# Mutating a nanobody against adenylosuccinate synthase

The target was adenylosuccinate synthase from an Acetobacteraceae bacterium.

Target sequence: MKHLLLTVFLSISPIVAFAHGTAPAAQHGGTVAETSDDHWVELVITGRLISVYVGDQANTPIPSARVGGKATVLIGGKSQKVMLVPADANRLTGQLDPAATGKVTAVLALTINDKPSQVRFTLTQP

Starting nanobody, numbered sequentially rather than by an antibody scheme: DVQLQESGGGLVQAGGSLRLSCAASGSISAFYKLGWWRQAPGKEREFVARIISDGSTRLADSVKGRFTISIDSAENTLALQMNRLKPEDTAVYYCFAIDVKTYWGQGTQVTVSS

Computed backbone of the complex, before any changes:
Amino acid sequence: MKHLLLTVFLSISPIVAFAHGTAPAAQHGGTVAETSDDHWVELVITGRLISVYVGDQANTPIPSARVGGKATVLIGGKSQKVMLVPADANRLTGQLDPAATGKVTAVLALTINDKPSQVRFTLTQP
Amino acid sequence: DVQLQESGGGLVQAGGSLRLSCAASGSISAFYKLGWWRQAPGKEREFVARIISDGSTRLADSVKGRFTISIDSAENTLALQMNRLKPEDTAVYYCFAIDVKTYWGQGTQVTVSS
């Protein structure tokens, strides 16, 4: 009975013992994702404006002065690189040309407290 | 409102171990993420460890291999097992929990003497 024996390793359910909490919602009307090192990133695109908000592992806002980076934005098979610059205490911005429409893939290459971090977004702009 | 309370801190010699616990007023299984931060005197707070709802864990590089984070469902507590403690582990340790917002405990002092 080979199929049951192989699956038994998977049934060690310490994972199943942990419950089904819901991730925090977007705070700025955008799309939220976590980086591989558990930074929270919210991406907001309004026309040509990209806004990026970054939080630490406890979702506490990180000052934009401690964040740098760029976005590579793919729209309709064409990519553009966008520099992200501080705009407010906890927001970075960049400009798209042309404005985003339809399916957008954005890869943010960030430096957070001098450490590299990366996150990808896939979203649809009206 | 959720209340978090840490316990298990104290004074320990370098090389020793401590186990911290964090009790929650509600079900600990209702949170998306739970974890530990610490703050040494005169330093910024730093991340120590977290566990998320799928059971996966992540520890800071400075404690990896020495600390273990876990959930005790029977006791409804989050735990941090700290082994091979070093003087640089001296800090106030804070429990945090995240659902729609972040909740913090009051902190527990850990002092590691050489």

All structures and binding effects described here, however plausible, were computed rather than measured.

1. With the binder mutations S29→A and Y32→K in CDR1, predicted binding suffered greatly relative to the starting design. S29 had rested against target A19, while Y32 had packed against target G21, T22, A23 and W40 and hydrogen-bonded to target E34. The variant could not be placed reliably, so its contacts were unknown. Losing the aromatic ring was a likely cause, although the mutations were not tested separately. Neither was kept.

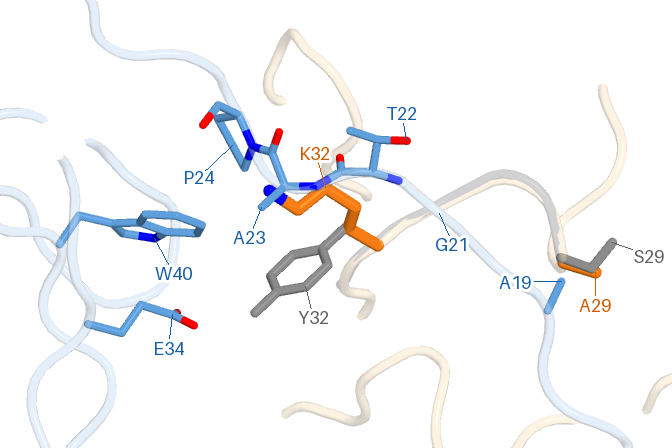
S29→A and Y32→K overlaid on the earlier pose near target A19, E34 and W40, with old side chains gray, new ones orange and target residues blue. In every panel, a dashed line is a polar contact in that particular model; some don't hold up in repeat predictions, and the text doesn't count them.

2. The predicted outcome for S53→W in CDR2, compared with the starting design, was a gain. Serine had only grazed target F18 through G21, whereas the large indole packed against target H20. Binder A30 gained a hydrogen bond to the backbone of target G21, and binder D99 and V100 to that of target T22, while binder S29 and L34 lost their packing. Tryptophan may thus have helped seat this stretch of the target differently. It was carried forward.

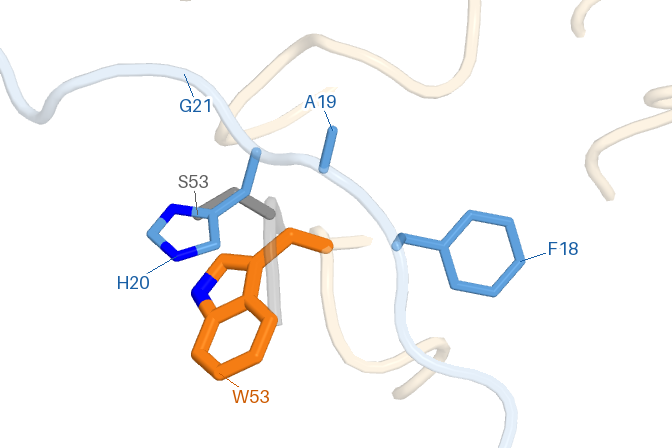
S53→W beside target F18, A19, H20 and G21.

3. The binder was modified through V100→E in CDR3, and its predicted affinity fell sharply. Glutamate preserved valine's packing and backbone hydrogen bond with target T22 but lost the backbone bond with target A25. New polar contacts from binder R45 to target D56 and T60 did not compensate. A long, charged side chain probably fitted poorly where the backbones ran together, and valine stayed.

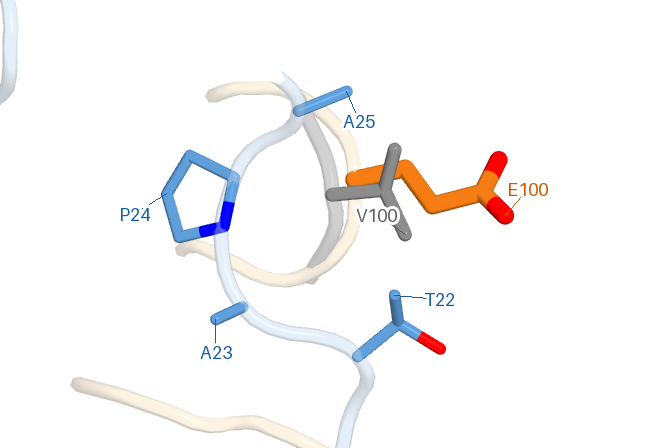
V100→E beside target T22 through A25.

4. Under K33→R in CDR1, interaction with the target was predicted to be favoured. Arginine retained lysine's salt bridge to target E34 and hydrogen bond to the backbone of target Q57. It also engaged the carboxylate and backbone of target D38 and packed against target W40, while binder W37 gained contact with target Q57. The broad guanidinium group apparently reached more partners than lysine's amine could. R33 joined W53 in the best design so far.

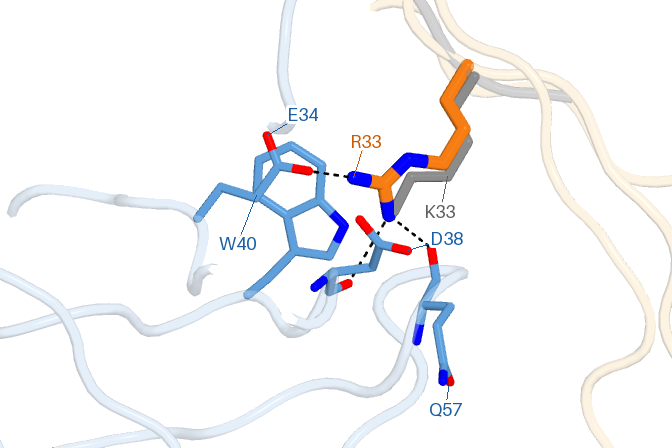
K33→R among target E34, D38, W40 and Q57.

5. As for A30→L in CDR1 with D99→H in CDR3, modelled binding was essentially unaffected. Leucine made a backbone hydrogen bond with target G21, which alanine had scarcely contacted. Histidine kept aspartate's hydrogen bond to the backbone of target T22 and added packing against G21. The extra contacts brought no evident benefit, and the pair was set aside.

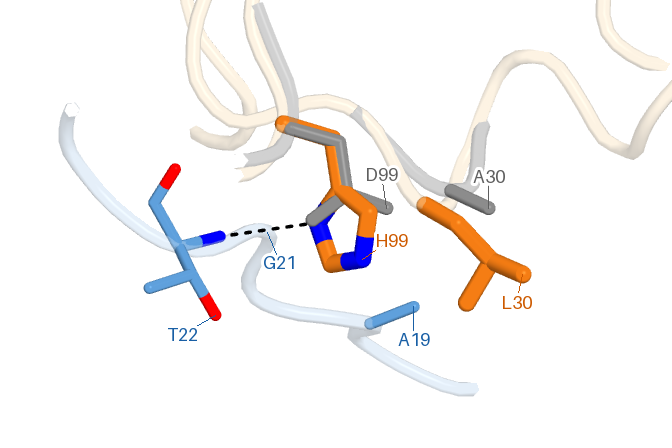
A30→L and D99→H near target A19, G21 and T22.

6. Against the best design so far, the computed outcome for I98→T in CDR3 was a large loss. Isoleucine had packed against target P24 and A58, and no dependable pose emerged for the variant. The smaller, more polar threonine presumably could not fill this hydrophobic site, and isoleucine was retained.

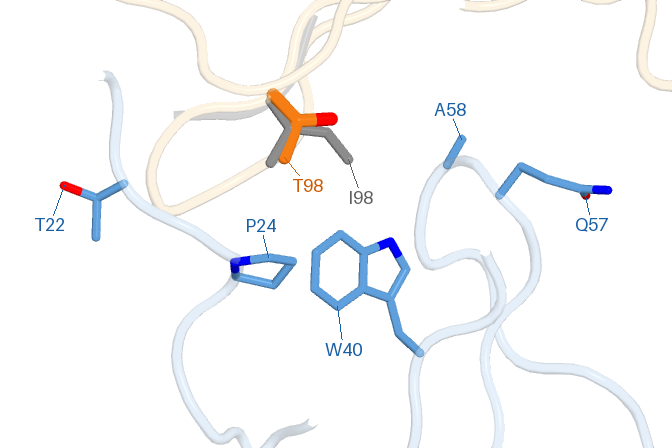
I98→T overlaid on the earlier pose near target P24, W40 and A58.

7. When the binder was altered through Y32→H and the CDR2 mutation I52→L, its expected affinity dropped steeply. Histidine still hydrogen-bonded to target E34 and touched target G21 and W40, but it lacked tyrosine's packing against target T22 and A23. Binder D99 and V100 also lost their hydrogen bonds to T22. Neither residue at position 52 made lasting target contact, which suggested, without proving, that the smaller ring at 32 was responsible. Both mutations were dropped.

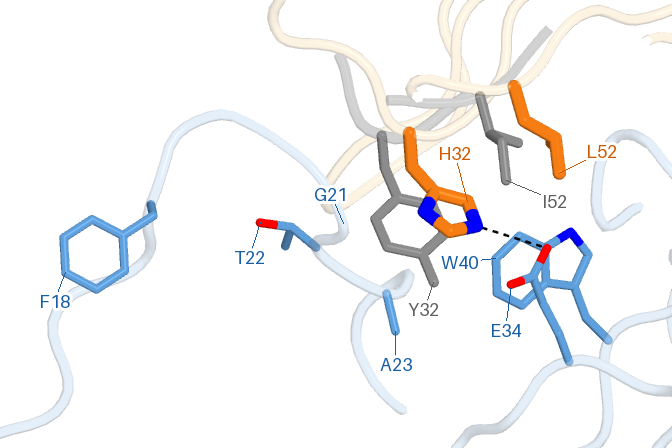
Y32→H and I52→L with target G21, T22, A23, E34 and W40.

8. In the variant combining L34→M in CDR1 with D99→L, the modelled interaction was strongly disfavoured. Position 34 had no consistent target contact before or after. Leucine at 99, whose side chain cannot hydrogen-bond, lost the bond to the backbone of target T22, and neighbouring binder V100 lost its hold on target T22 and A25. A polar residue at 99 may have supported this pairing, though an indirect effect of methionine remained possible. Neither mutation was adopted.

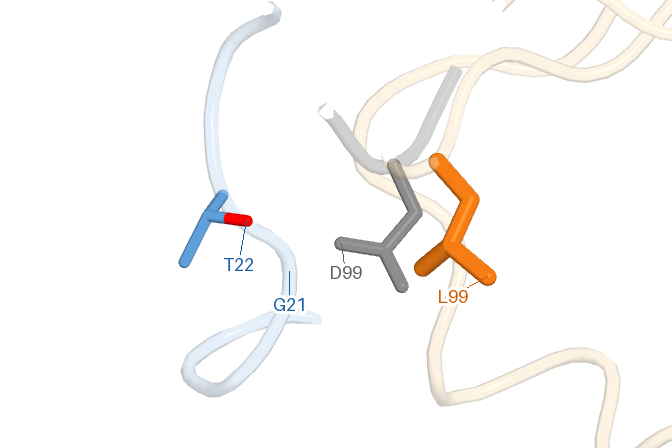
D99→L beside target G21 and T22.

9. In the case of F31→A in CDR1, predicted binding suffered. Phenylalanine had merely brushed target G21, and alanine lay just as loosely by target H20 and G21. These contacts did not explain the result, but binder F96 lost its packing against target Q57, so the ring at 31 may have helped shape the loops. Phenylalanine stayed.

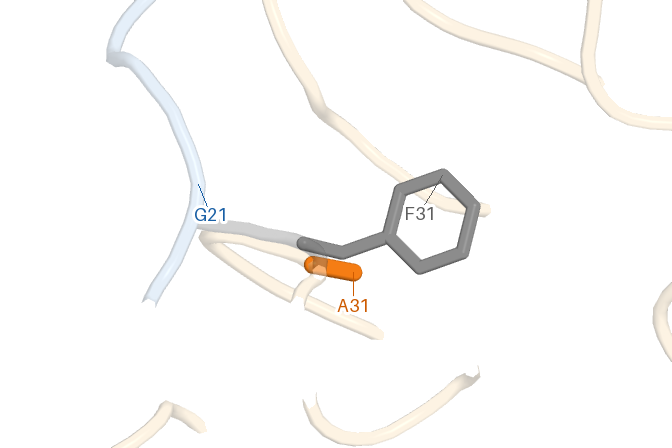
F31→A beside target G21.

10. The predicted outcome for I52→R with D99→H, relative to the best design so far, was a gain. Arginine formed a salt bridge to target E34 from a previously unengaged position. Histidine again packed against target G21 while preserving the bond to target T22, and binder Y32 gained packing against E34. Since H99 had also appeared in the neutral variant 5, the salt bridge was a plausible explanation, but neither mutation was tested alone. Both were carried forward.

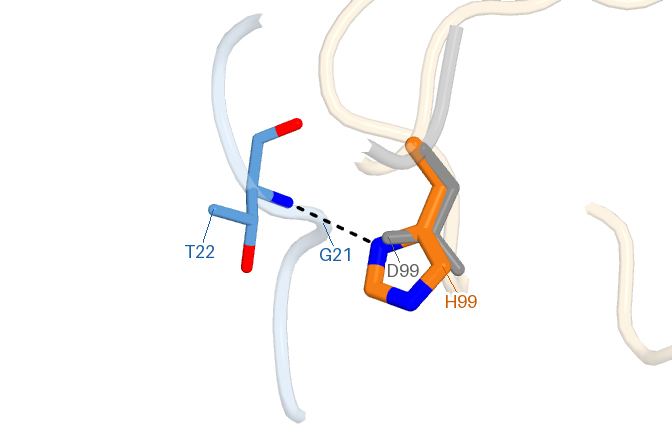
D99→H beside target G21 and T22.

11. The binder was changed through R58→Y in CDR2, and its computed affinity fell markedly. Tyrosine still lay against target D38 but could not replace arginine's salt bridge to it, and binder W37 lost contact with target Q57. This acidic site appeared to need positive charge as well as packing, and arginine was kept.

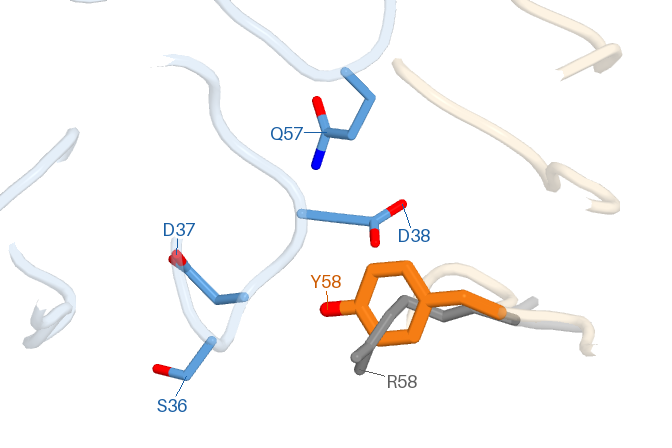
R58→Y near target S36, D37, D38 and Q57.

12. Under T102→M in CDR3, interaction was predicted to be heavily disfavoured. Methionine maintained packing against target A58 but lost threonine's hydrogen bond to its backbone. In the binder framework, W37, E44 and F47 lost contact with target D56, R66 and Q57, respectively. Replacing a short, hydroxyl-bearing side chain with a longer one may have shifted this whole face. Threonine remained.

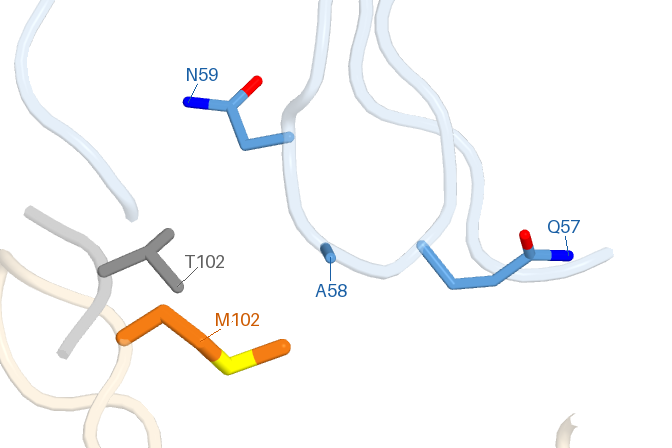
T102→M beside target Q57, A58 and N59.

13. With F96→L in CDR3, modelled binding suffered severely. Phenylalanine had spanned target Q57 and A58, whereas leucine reached only A58. Binder W37 also parted from target D56 and A58, and the salt bridge from binder E44 to target R66 disappeared. Hydrophobicity alone seemed insufficient without the ring's breadth, and the mutation was discarded.

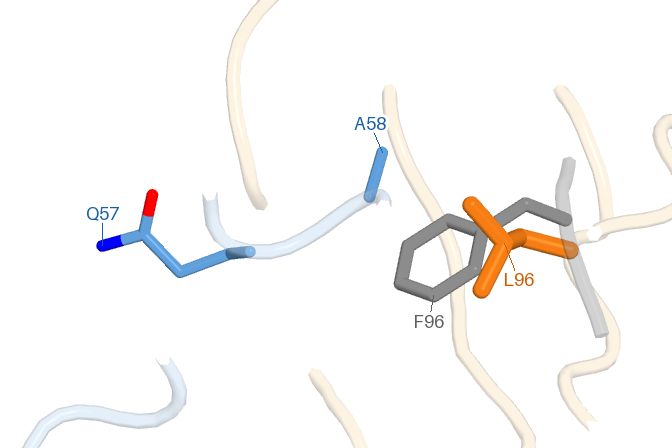
F96→L beside target Q57 and A58.

14. For V100→A, the predicted outcome was roughly a tie with the best design so far. Alanine reproduced valine's backbone hydrogen bonds with target T22 and A25 and its packing against T22. Taken with the glutamate variant, this suggested that the position worked mainly through its backbone and accepted compact, nonpolar side chains. Valine was left in place.

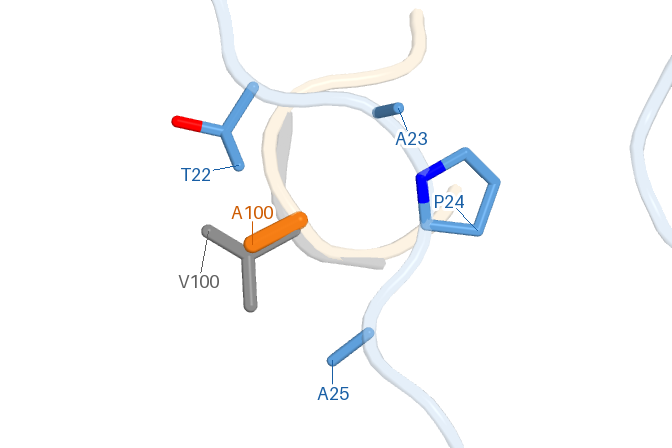
V100→A beside target T22 through A25.

15. Once the binder was modified through Y32→W, its expected affinity fell. Tryptophan preserved packing against target G21, T22, A23 and W40 but lost the packing and hydrogen bond with target E34. Histidine had earlier kept that bond while giving up part of the packing, so tyrosine probably suited the site by supplying both. It was retained.

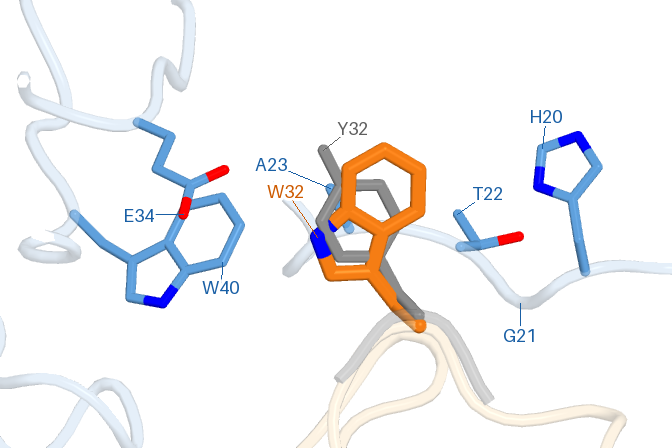
Y32→W among target G21, T22, A23, E34 and W40.

16. In the F96→D variant, the computed interaction was strongly disfavoured. Aspartate made no persistent contact where the ring had covered target Q57 and A58. Binder Y32, W37 and E44 also lost contacts with target E34, D56 and R66, respectively. As with leucine, a smaller side chain seemed to unsettle the surrounding interface, and negative charge may have added a penalty. Phenylalanine was kept.

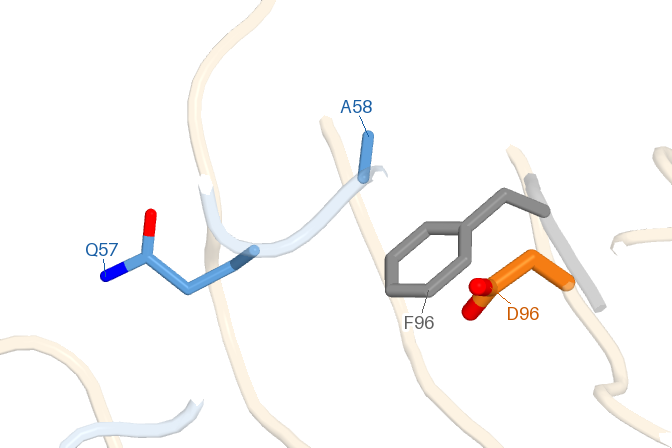
F96→D beside target Q57 and A58.

17. On the reversion R33→K, predicted binding suffered greatly. Lysine held on to target E34, W40 and Q57 but lost arginine's packing against target D38 and hydrogen bond to its backbone. Binder R58 gained contact with target D37, yet binder Y32 lost packing against E34, as did binder W37 and F96 against Q57. In agreement with variant 4, arginine's shape and hydrogen bonding appeared to matter beyond its charge. The reversion was not kept.

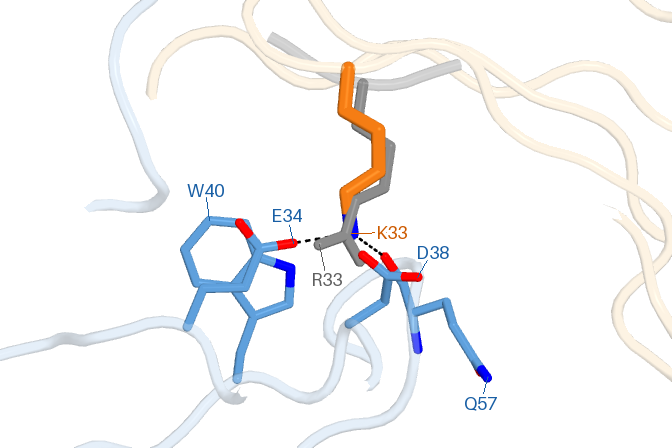
R33→K among target E34, D38, W40 and Q57.

The best design overall was variant 10, which carried K33→R, I52→R, S53→W and D99→H. It was predicted to bind far better than the starting nanobody, and its interface was modelled with confidence.

Final sequence: DVQLQESGGGLVQAGGSLRLSCAASGSISAFYRLGWWRQAPGKEREFVARIRWDGSTRLADSVKGRFTISIDSAENTLALQMNRLKPEDTAVYYCFAIHVKTYWGQGTQVTVSS

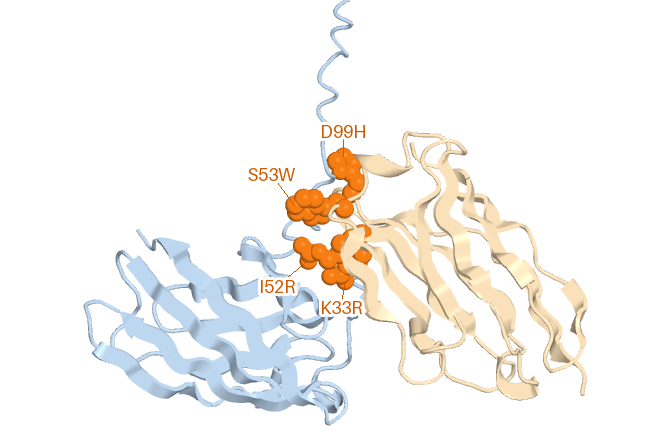
The final complex, with the target pale blue, the binder pale orange and the side chains that differ from the start shown as orange spheres.

The predictions favoured a binder that met target E34 and D38 with arginines. The evidence was strongest at binder positions 33 and 58, since R52 arrived only alongside H99, and R50 was never varied. Along target H20 through A25, they favoured tryptophan at binder position 53, tyrosine's ring and hydroxyl at 32, hydrophobic isoleucine at 98, a compact nonpolar residue at 100 and, less certainly, a hydrogen-bonding residue at 99. Against target Q57 and A58, they favoured phenylalanine at binder position 96 and threonine at 102, surrounded by the unmutated framework contacts of W37, E44, R45, F47 and W104.

The changes to avoid, by the same predictions, were shrinking the binder's aromatic residues at 31 or 96, replacing Y32 even with another ring, making 98 small and polar, placing glutamate at 100, losing the hydroxyl at 102 or the charge at 58, and treating lysine as equivalent to arginine at 33.